A tryptophan near the C-terminus is the most distinctive residue of this site on the citrate lyase acyl carrier protein of Pectobacterium carotovorum subsp. carotovorum. Its broad ring lies beside a helix that mixes small side chains with arginines.

Target sequence: MKIVKESLAGTFESSDLLVKVAPADGKLTVVINSEVMKQFGHQIKQVVNETLAALGVQEGTIIVDDKGALDCVIRARVQSAVLRATDGQQIEWETL

Starting minibinder, 83 residues: QSMKQQRIDLARNDLKRLFSESKDKSFKKDVRKILKMLEDADNVDKAIYEVGMAFKNHPKYFEDIAKIYTILDFAEEERLKNQ

Folding the sequences together gives this model.
Amino acid sequence: MKIVKESLAGTFESSDLLVKVAPADGKLTVVINSEVMKQFGHQIKQVVNETLAALGVQEGTIIVDDKGALDCVIRARVQSAVLRATDGQQIEWETL
Amino acid sequence: QSMKQQRIDLARNDLKRLFSESKDKSFKKDVRKILKMLEDADNVDKAIYEVGMAFKNHPKYFEDIAKIYTILDFAEEERLKNQ
Repeated sequence: MKIVKESLAGTFESSDLLVKVAPADGKLTVVINSEVMKQFGHQIKQVVNETLAALGVQEGTIIVDDKGALDCVIRARVQSAVLRATDGQQIEWETL
Repeated sequence: QSMKQQRIDLARNDLKRLFSESKDKSFKKDVRKILKMLEDADNVDKAIYEVGMAFKNHPKYFEDIAKIYTILDFAEEERLKNQ
């Protein structure tokens, strides 16, 4: 998928995360802020990067502000933000 | 059939598949609870919460649970737009 506009998914609430995505030409940038960065920063980054790879995202800026979300919630919010940032009218749910 | 109901039906189909494939009795109980909630389209937000709890108890279903969470989140967004 290609990020063609800005989007948001999630909340600032405890056990959730906020994901913002924006277009960027020829570069994929992932910025992670987390309340548990020291203990779980590598794991959060891995889930975000694996989710972006599975969606076929090769370009864009992805900003994550994590409040201790479960890994499935991290993946779900990244998926939602990317899906909201595409031009597609029909979502290919089976690619998730 | 509305877009909301299509998304609920997709999530239900995935949950039914997981129910039939899993040998974990605790996980199957969680899935059955979520399926019952989804019989009423007004319960989508409650079902989303239970999907997250099923992951906490059963991390091996990570990708499937995240997919179902995302589908239901979009169904809930459509409900809120129409209020």

All structures and outcomes here are computed predictions, and none is an experimental measurement.

At the start, the binder's fourth helix runs along the target from Asp71 to Arg84, and its first and fourth helices both meet that tryptophan, Trp93. Each step changes the binder and is compared with the running best.

## Step 1: Glu63→Arg and Ile65→Met

Both positions lie in helix 4, where Glu63 grazes target Arg75 and Ile65 rests against target Cys72. The pair is predicted to be advantageous and becomes the running best.

Met65 keeps the Cys72 contact, while Arg63 brings a like charge near Arg75. Elsewhere, binder Asp73 gains a hydrogen bond to target Ser80, and binder Phe55 loses its packing. These mixed effects do not clearly explain the gain.

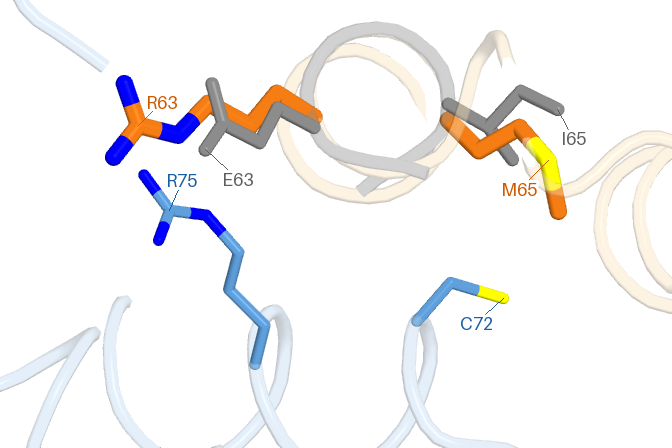
Glu63→Arg and Ile65→Met beside target Cys72 and Arg75, with old side chains gray, new ones orange and target residues blue. The close-ups each come from a single predicted structure, whose polar contacts are dashed; the text counts only contacts that most of the models share.

## Step 2: Asp64→Glu and Thr70→Val

Asp64 has no lasting target contact, whereas Thr70, midway along helix 4, hydrogen-bonds to target Gln79 and the backbone of Ala76. The variant is expected to be a much weaker binder and is dropped.

It cannot be placed reliably on the target. Valine has threonine's shape without its hydroxyl, so lost hydrogen bonds may contribute, but Glu64 could share the blame.

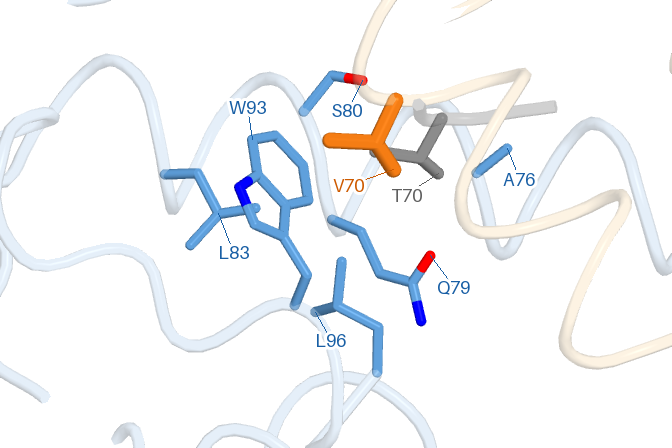
Thr70→Val with target Ala76, Gln79, Ser80 and Trp93.

## Step 3: Tyr69→Phe and Thr70→Tyr

Tyr69 lies across target Val73, Ala76 and Arg77, next to the binder's hydrogen-bonding Thr70. Changing both is predicted to be severely damaging, and the running best stands.

No dependable bound structure emerges. Position 69 loses only a hydroxyl, so the likelier trouble is a large ring at position 70, close to the target's backbone.

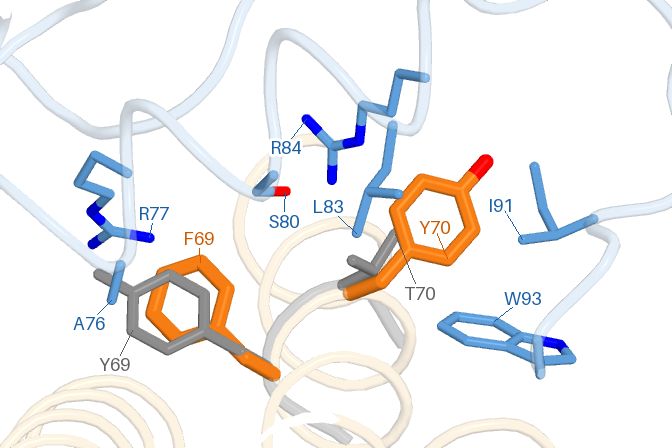
Tyr69→Phe and Thr70→Tyr with target Ala76, Arg77, Ser80 and Trp93, the old binder overlaid on the new pose.

## Step 4: Arg63→Asp and Thr70→Trp

Arg63 sits near target Arg75, and Thr70 bonds to target Ala76 and Gln79. A far weaker binder is expected, so neither change is kept.

The binding geometry is uncertain. Aspartate should in principle suit a neighbouring arginine, which suggests that tryptophan's bulk outweighs any benefit from charge.

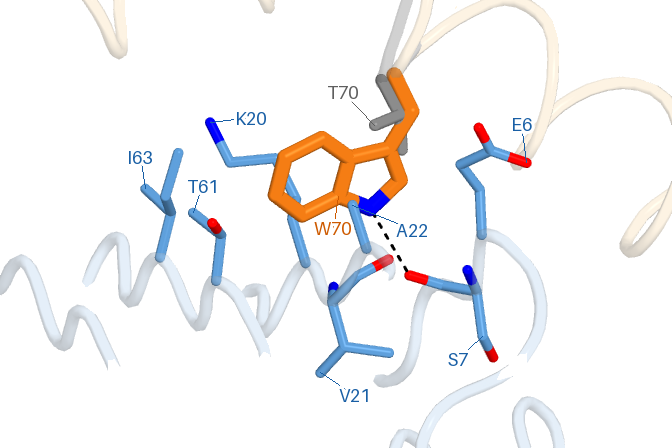
Thr70→Trp with target Glu6, Lys20 and Ile63, the old binder overlaid on the new pose.

## Step 5: Ile71→Tyr and Glu77→Tyr

Further along helix 4, Ile71 touches target Trp93 and Glu77 forms a salt bridge with target Arg84. The two tyrosines are predicted to be highly damaging and are discarded.

Their contacts cannot be read with confidence. Tyrosine cannot replace glutamate's charge, and at position 71 it may crowd the tryptophan.

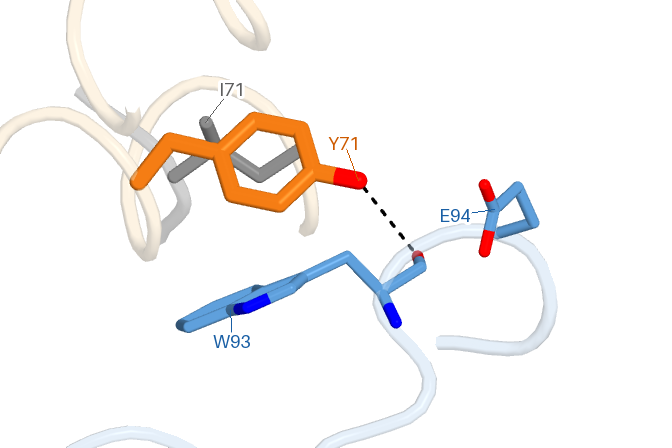
Ile71→Tyr beside target Trp93 and Glu94.

## Step 6: Phe62→Tyr and Thr70→Leu

Phe62, early in helix 4, covers target Asp71, Cys72 and Arg75, while Thr70 engages target Ala76 and Gln79. This design is expected to bind much more weakly and is set aside.

No trustworthy pose results. Leucine is longer than threonine and lacks its hydroxyl, a plausible misfit, although the effect of Tyr62 is not separated.

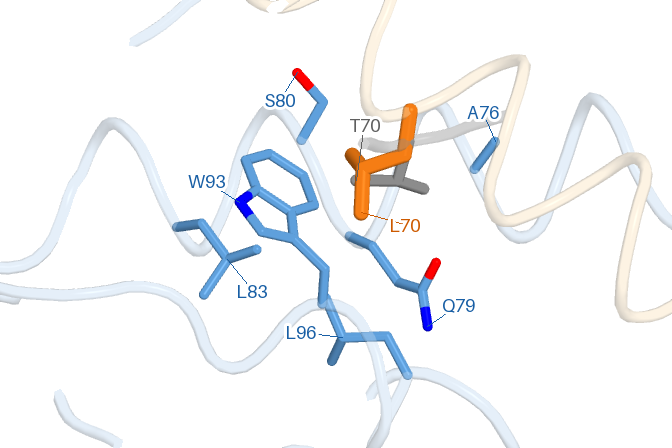
Thr70→Leu with target Ala76, Gln79, Leu83 and Trp93.

## Step 7: Lys67→Tyr and Asp73→Tyr

In helix 4, Lys67 pairs with target Glu94 and touches Leu96. Asp73 forms salt bridges with target Arg77 and Arg84 and a hydrogen bond with Ser80. The changes are predicted to be very damaging, leaving the running best in place.

The complex is too uncertain to inspect, but removing charges that complement the target is a likely cause.

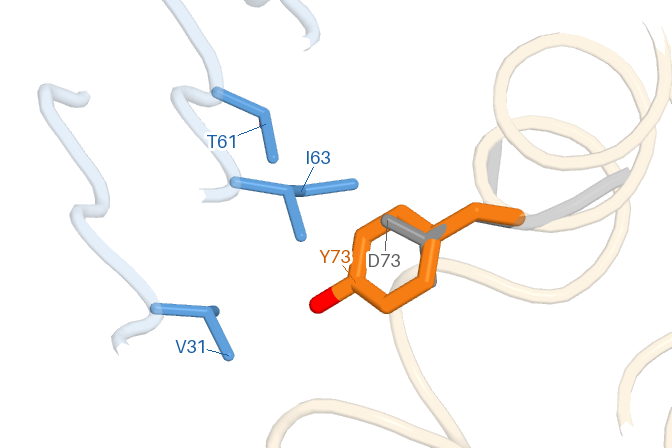
Asp73→Tyr with target Val31, Thr61 and Ile63, the old binder overlaid on the new pose.

## Step 8: Met65→Trp and Ile71→Tyr

Met65 contacts target Cys72, and Ile71 leans on target Trp93. The result is expected to be a far weaker binder and is not retained.

It finds no convincing position on the target. Both variants carrying Tyr71 fare badly, hinting at limited room there, though neither tests that change alone.

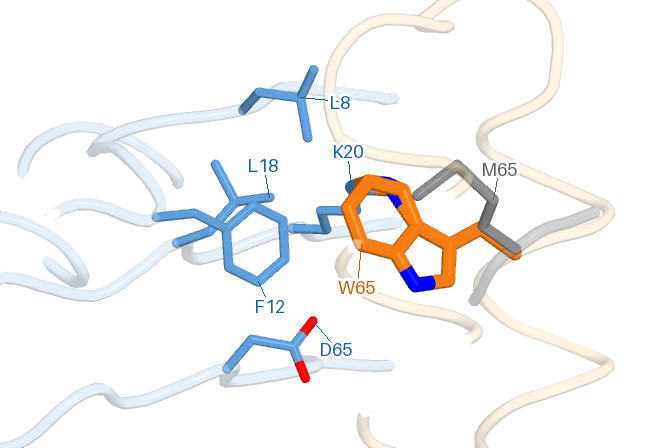
Met65→Trp with target Leu8, Phe12 and Leu18, the old binder overlaid on the new pose.

## Step 9: Arg7→Tyr and Ile48→Met

Arg7 in helix 1 lies against target Trp93, while Ile48 in helix 3 has no stable target partner. A much stronger binder is expected, and both changes carry forward.

Tyr7 still meets Trp93, and Met48 just brushes target Arg77. Binder Phe55 regains its packing, while binder Met65 and Lys67 stop packing against target Cys72 and Glu94, respectively. An aromatic ring may suit the tryptophan better than flexible arginine does, but the credit belongs to the pair.

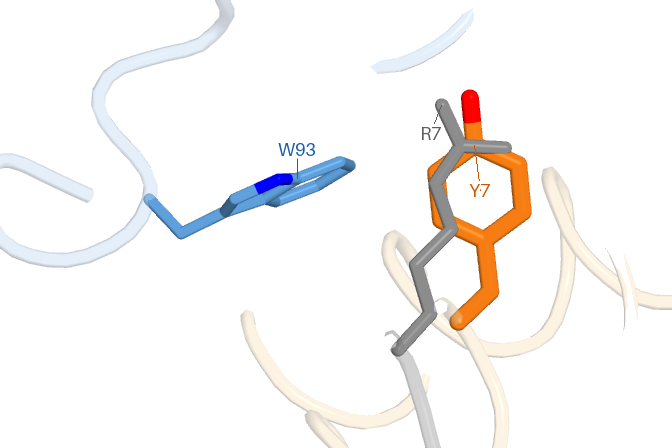
Arg7→Tyr beside target Trp93.

## Step 10: Lys4→Leu and Phe55→Gly

Lys4 in helix 1 makes no persistent target contact, and Phe55 in helix 3 covers target Leu70, Asp71 and Cys72. Together the changes are predicted to be advantageous, giving a new running best.

Leu4 also stays off the target, and Gly55 scarcely reaches Cys72. The contacts do not explain the improvement, though they suggest that the phenyl ring is dispensable.

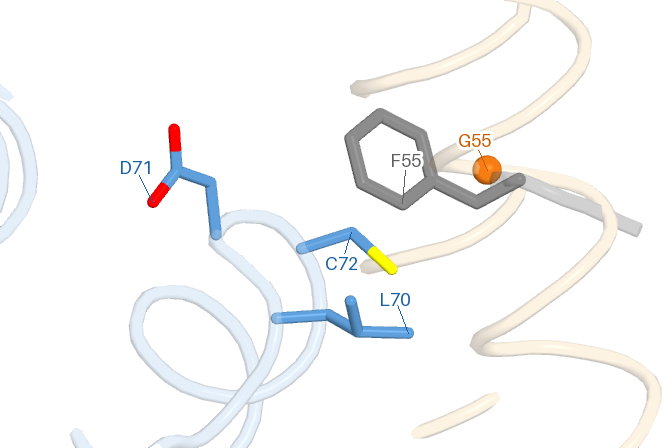
Phe55→Gly with target Leu70, Asp71 and Cys72.

## Step 11: Lys67→His and Asp73→Trp

Lys67 now rests on target Trp93 and Leu96, and Asp73 holds target Arg77, Ser80 and Arg84. Replacing them is predicted to be severely damaging, so both stay.

No reliable arrangement is found. As in step 7, a bulky ring replaces the carboxylate between two arginines, a likely cost, but position 67 changes both times too.

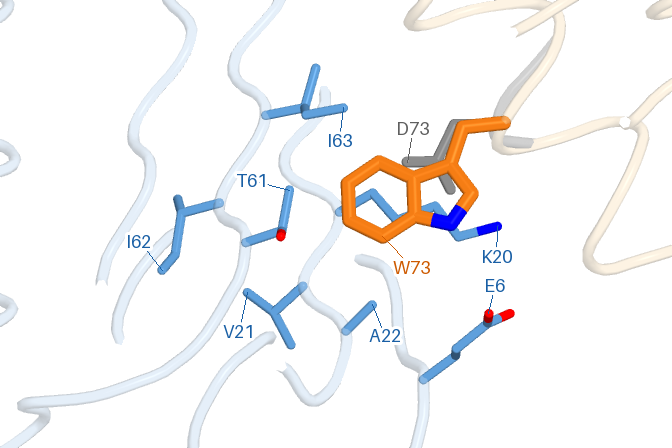
Asp73→Trp with target Glu6, Lys20 and Ile62, the old binder overlaid on the new pose.

## Step 12: Phe62→Leu and Arg63→Lys

Phe62 spans target Asp71, Cys72 and Arg75. Arg63, still near Arg75, now hydrogen-bonds to the backbone of target Thr95 and Leu96. The pair is predicted to be tolerated, with essentially no difference, and the running best is unchanged.

Leu62 keeps only Cys72, and Lys63 gives up the backbone bonds and lies against Arg75. New contacts may compensate: binder Ala66 reaches target Ala76, and binder Lys67 bonds to the backbone of target Trp93.

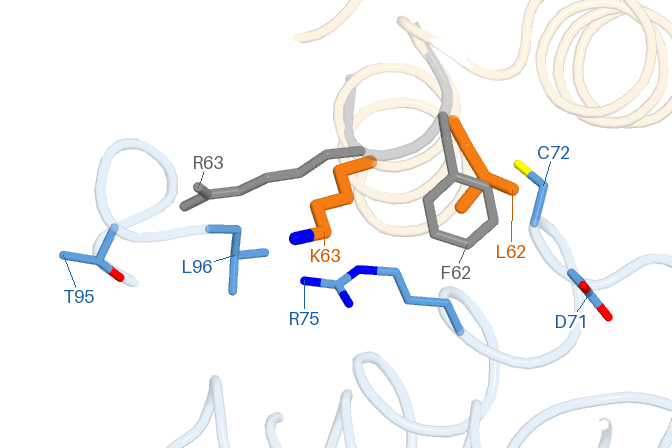
Phe62→Leu and Arg63→Lys with target Cys72, Arg75, Thr95 and Leu96.

## Step 13: Ala66→Tyr and Thr70→Gln

Ala66 sits against target Cys72 and Arg75. One turn along, Thr70 keeps its hydrogen bonds and nestles among target Gln79, Ser80 and Trp93. The variant is expected to be a much weaker binder and is rejected.

Its placement is unreliable. Two larger side chains on this close-fitting face probably hold the helices apart.

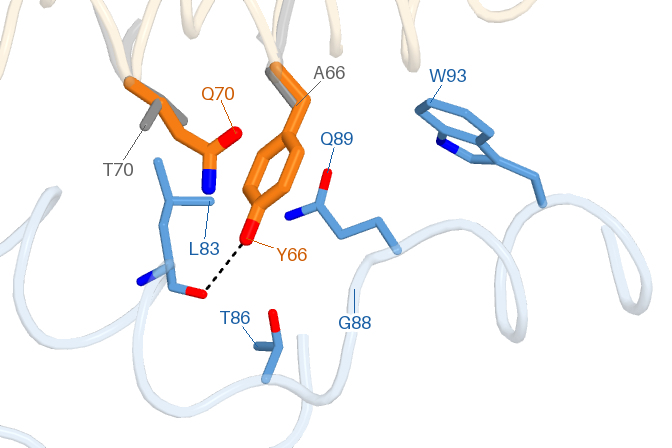
Ala66→Tyr and Thr70→Gln with target Leu83, Gln89 and Trp93, the old binder overlaid on the new pose.

## Step 14: Ala66→Val and Thr70→Val

Again Ala66 starts against target Cys72 and Arg75, with Thr70 bonded to target Ala76 and Gln79. A slightly weaker binder is expected, and the running best holds.

Val66 adds contact with Ala76. Val70 loses the hydrogen bonds but fits against Ala76, Gln79 and Trp93, suggesting that compact shape matters more than the hydroxyl. The same valine accompanies a large loss in step 2, so the partner change or the intervening changes probably matter.

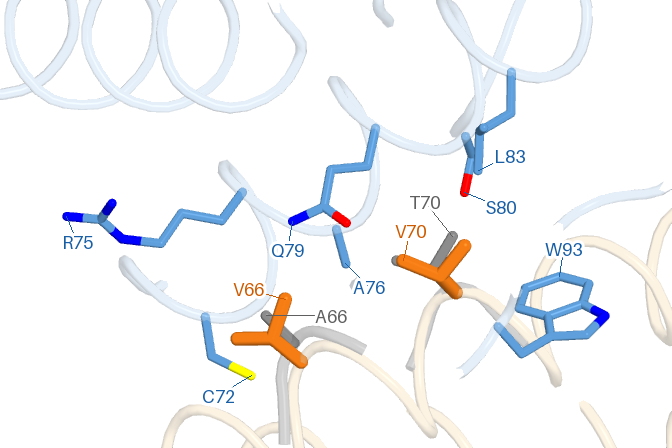
Ala66→Val and Thr70→Val with target Cys72, Ala76, Gln79 and Trp93.

## Step 15: Asp14→Arg and Phe74→Thr

Asp14 in helix 1 has no consistent target contact, while Phe74 in helix 4 lies among target Ser80, Leu83, Arg84, Ile91 and Trp93. This combination is predicted to be damaging and is not adopted.

Arg14 gains a salt bridge with target Glu94 and a hydrogen bond to the Trp93 backbone, but Thr74 only skims Arg84 and Trp93. The lost aromatic packing seems to outweigh the new polar contacts.

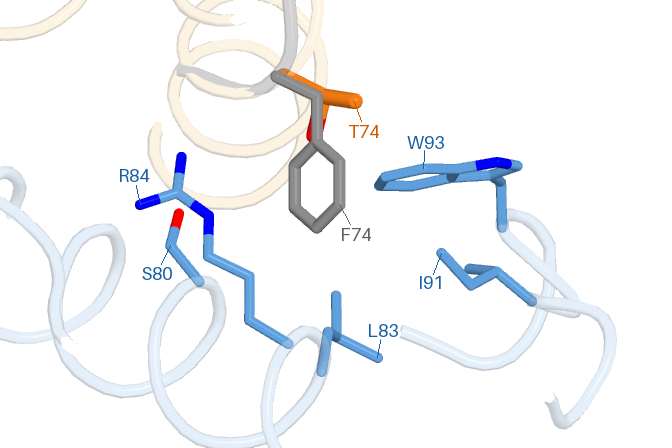
Phe74→Thr with target Ser80, Leu83, Arg84, Ile91 and Trp93.

## What the target wants

The best design overall comes from step 10 and is expected to be a much stronger binder than the start. It carries Lys4→Leu, Arg7→Tyr, Ile48→Met, Phe55→Gly, Glu63→Arg and Ile65→Met.

Final sequence: QSMLQQYIDLARNDLKRLFSESKDKSFKKDVRKILKMLEDADNVDKAMYEVGMAGKNHPKYFRDMAKIYTILDFAEEERLKNQ

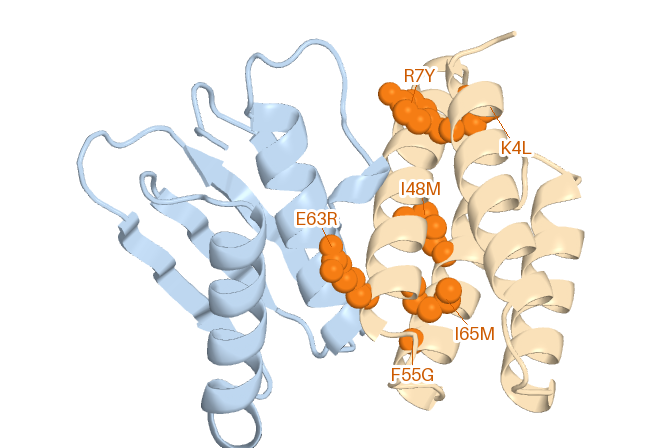
The final complex, with the target pale blue, the binder pale orange and side chains that differ from the start as orange spheres.

Because the changes come in pairs, preferences at single positions remain inferences. The predictions favor surrounding target Trp93 with aromatic and aliphatic side chains: binder Tyr7, Leu10, Ile71 and Phe74. They favor acidic residues at binder positions 73 and 77, facing the target's Arg77 and Arg84, with Tyr69 packed alongside. Where the helices meet closely, they favor small residues, with alanine at 66 and hydrogen-bonding threonine at 70.

Binder positions 62 and 63 accept similar side chains, and position 55 needs no ring. The changes to avoid, by these predictions, are larger side chains at 70, bulky rings at 66 or 71, aromatics in place of the two acids, and a small residue in place of Phe74.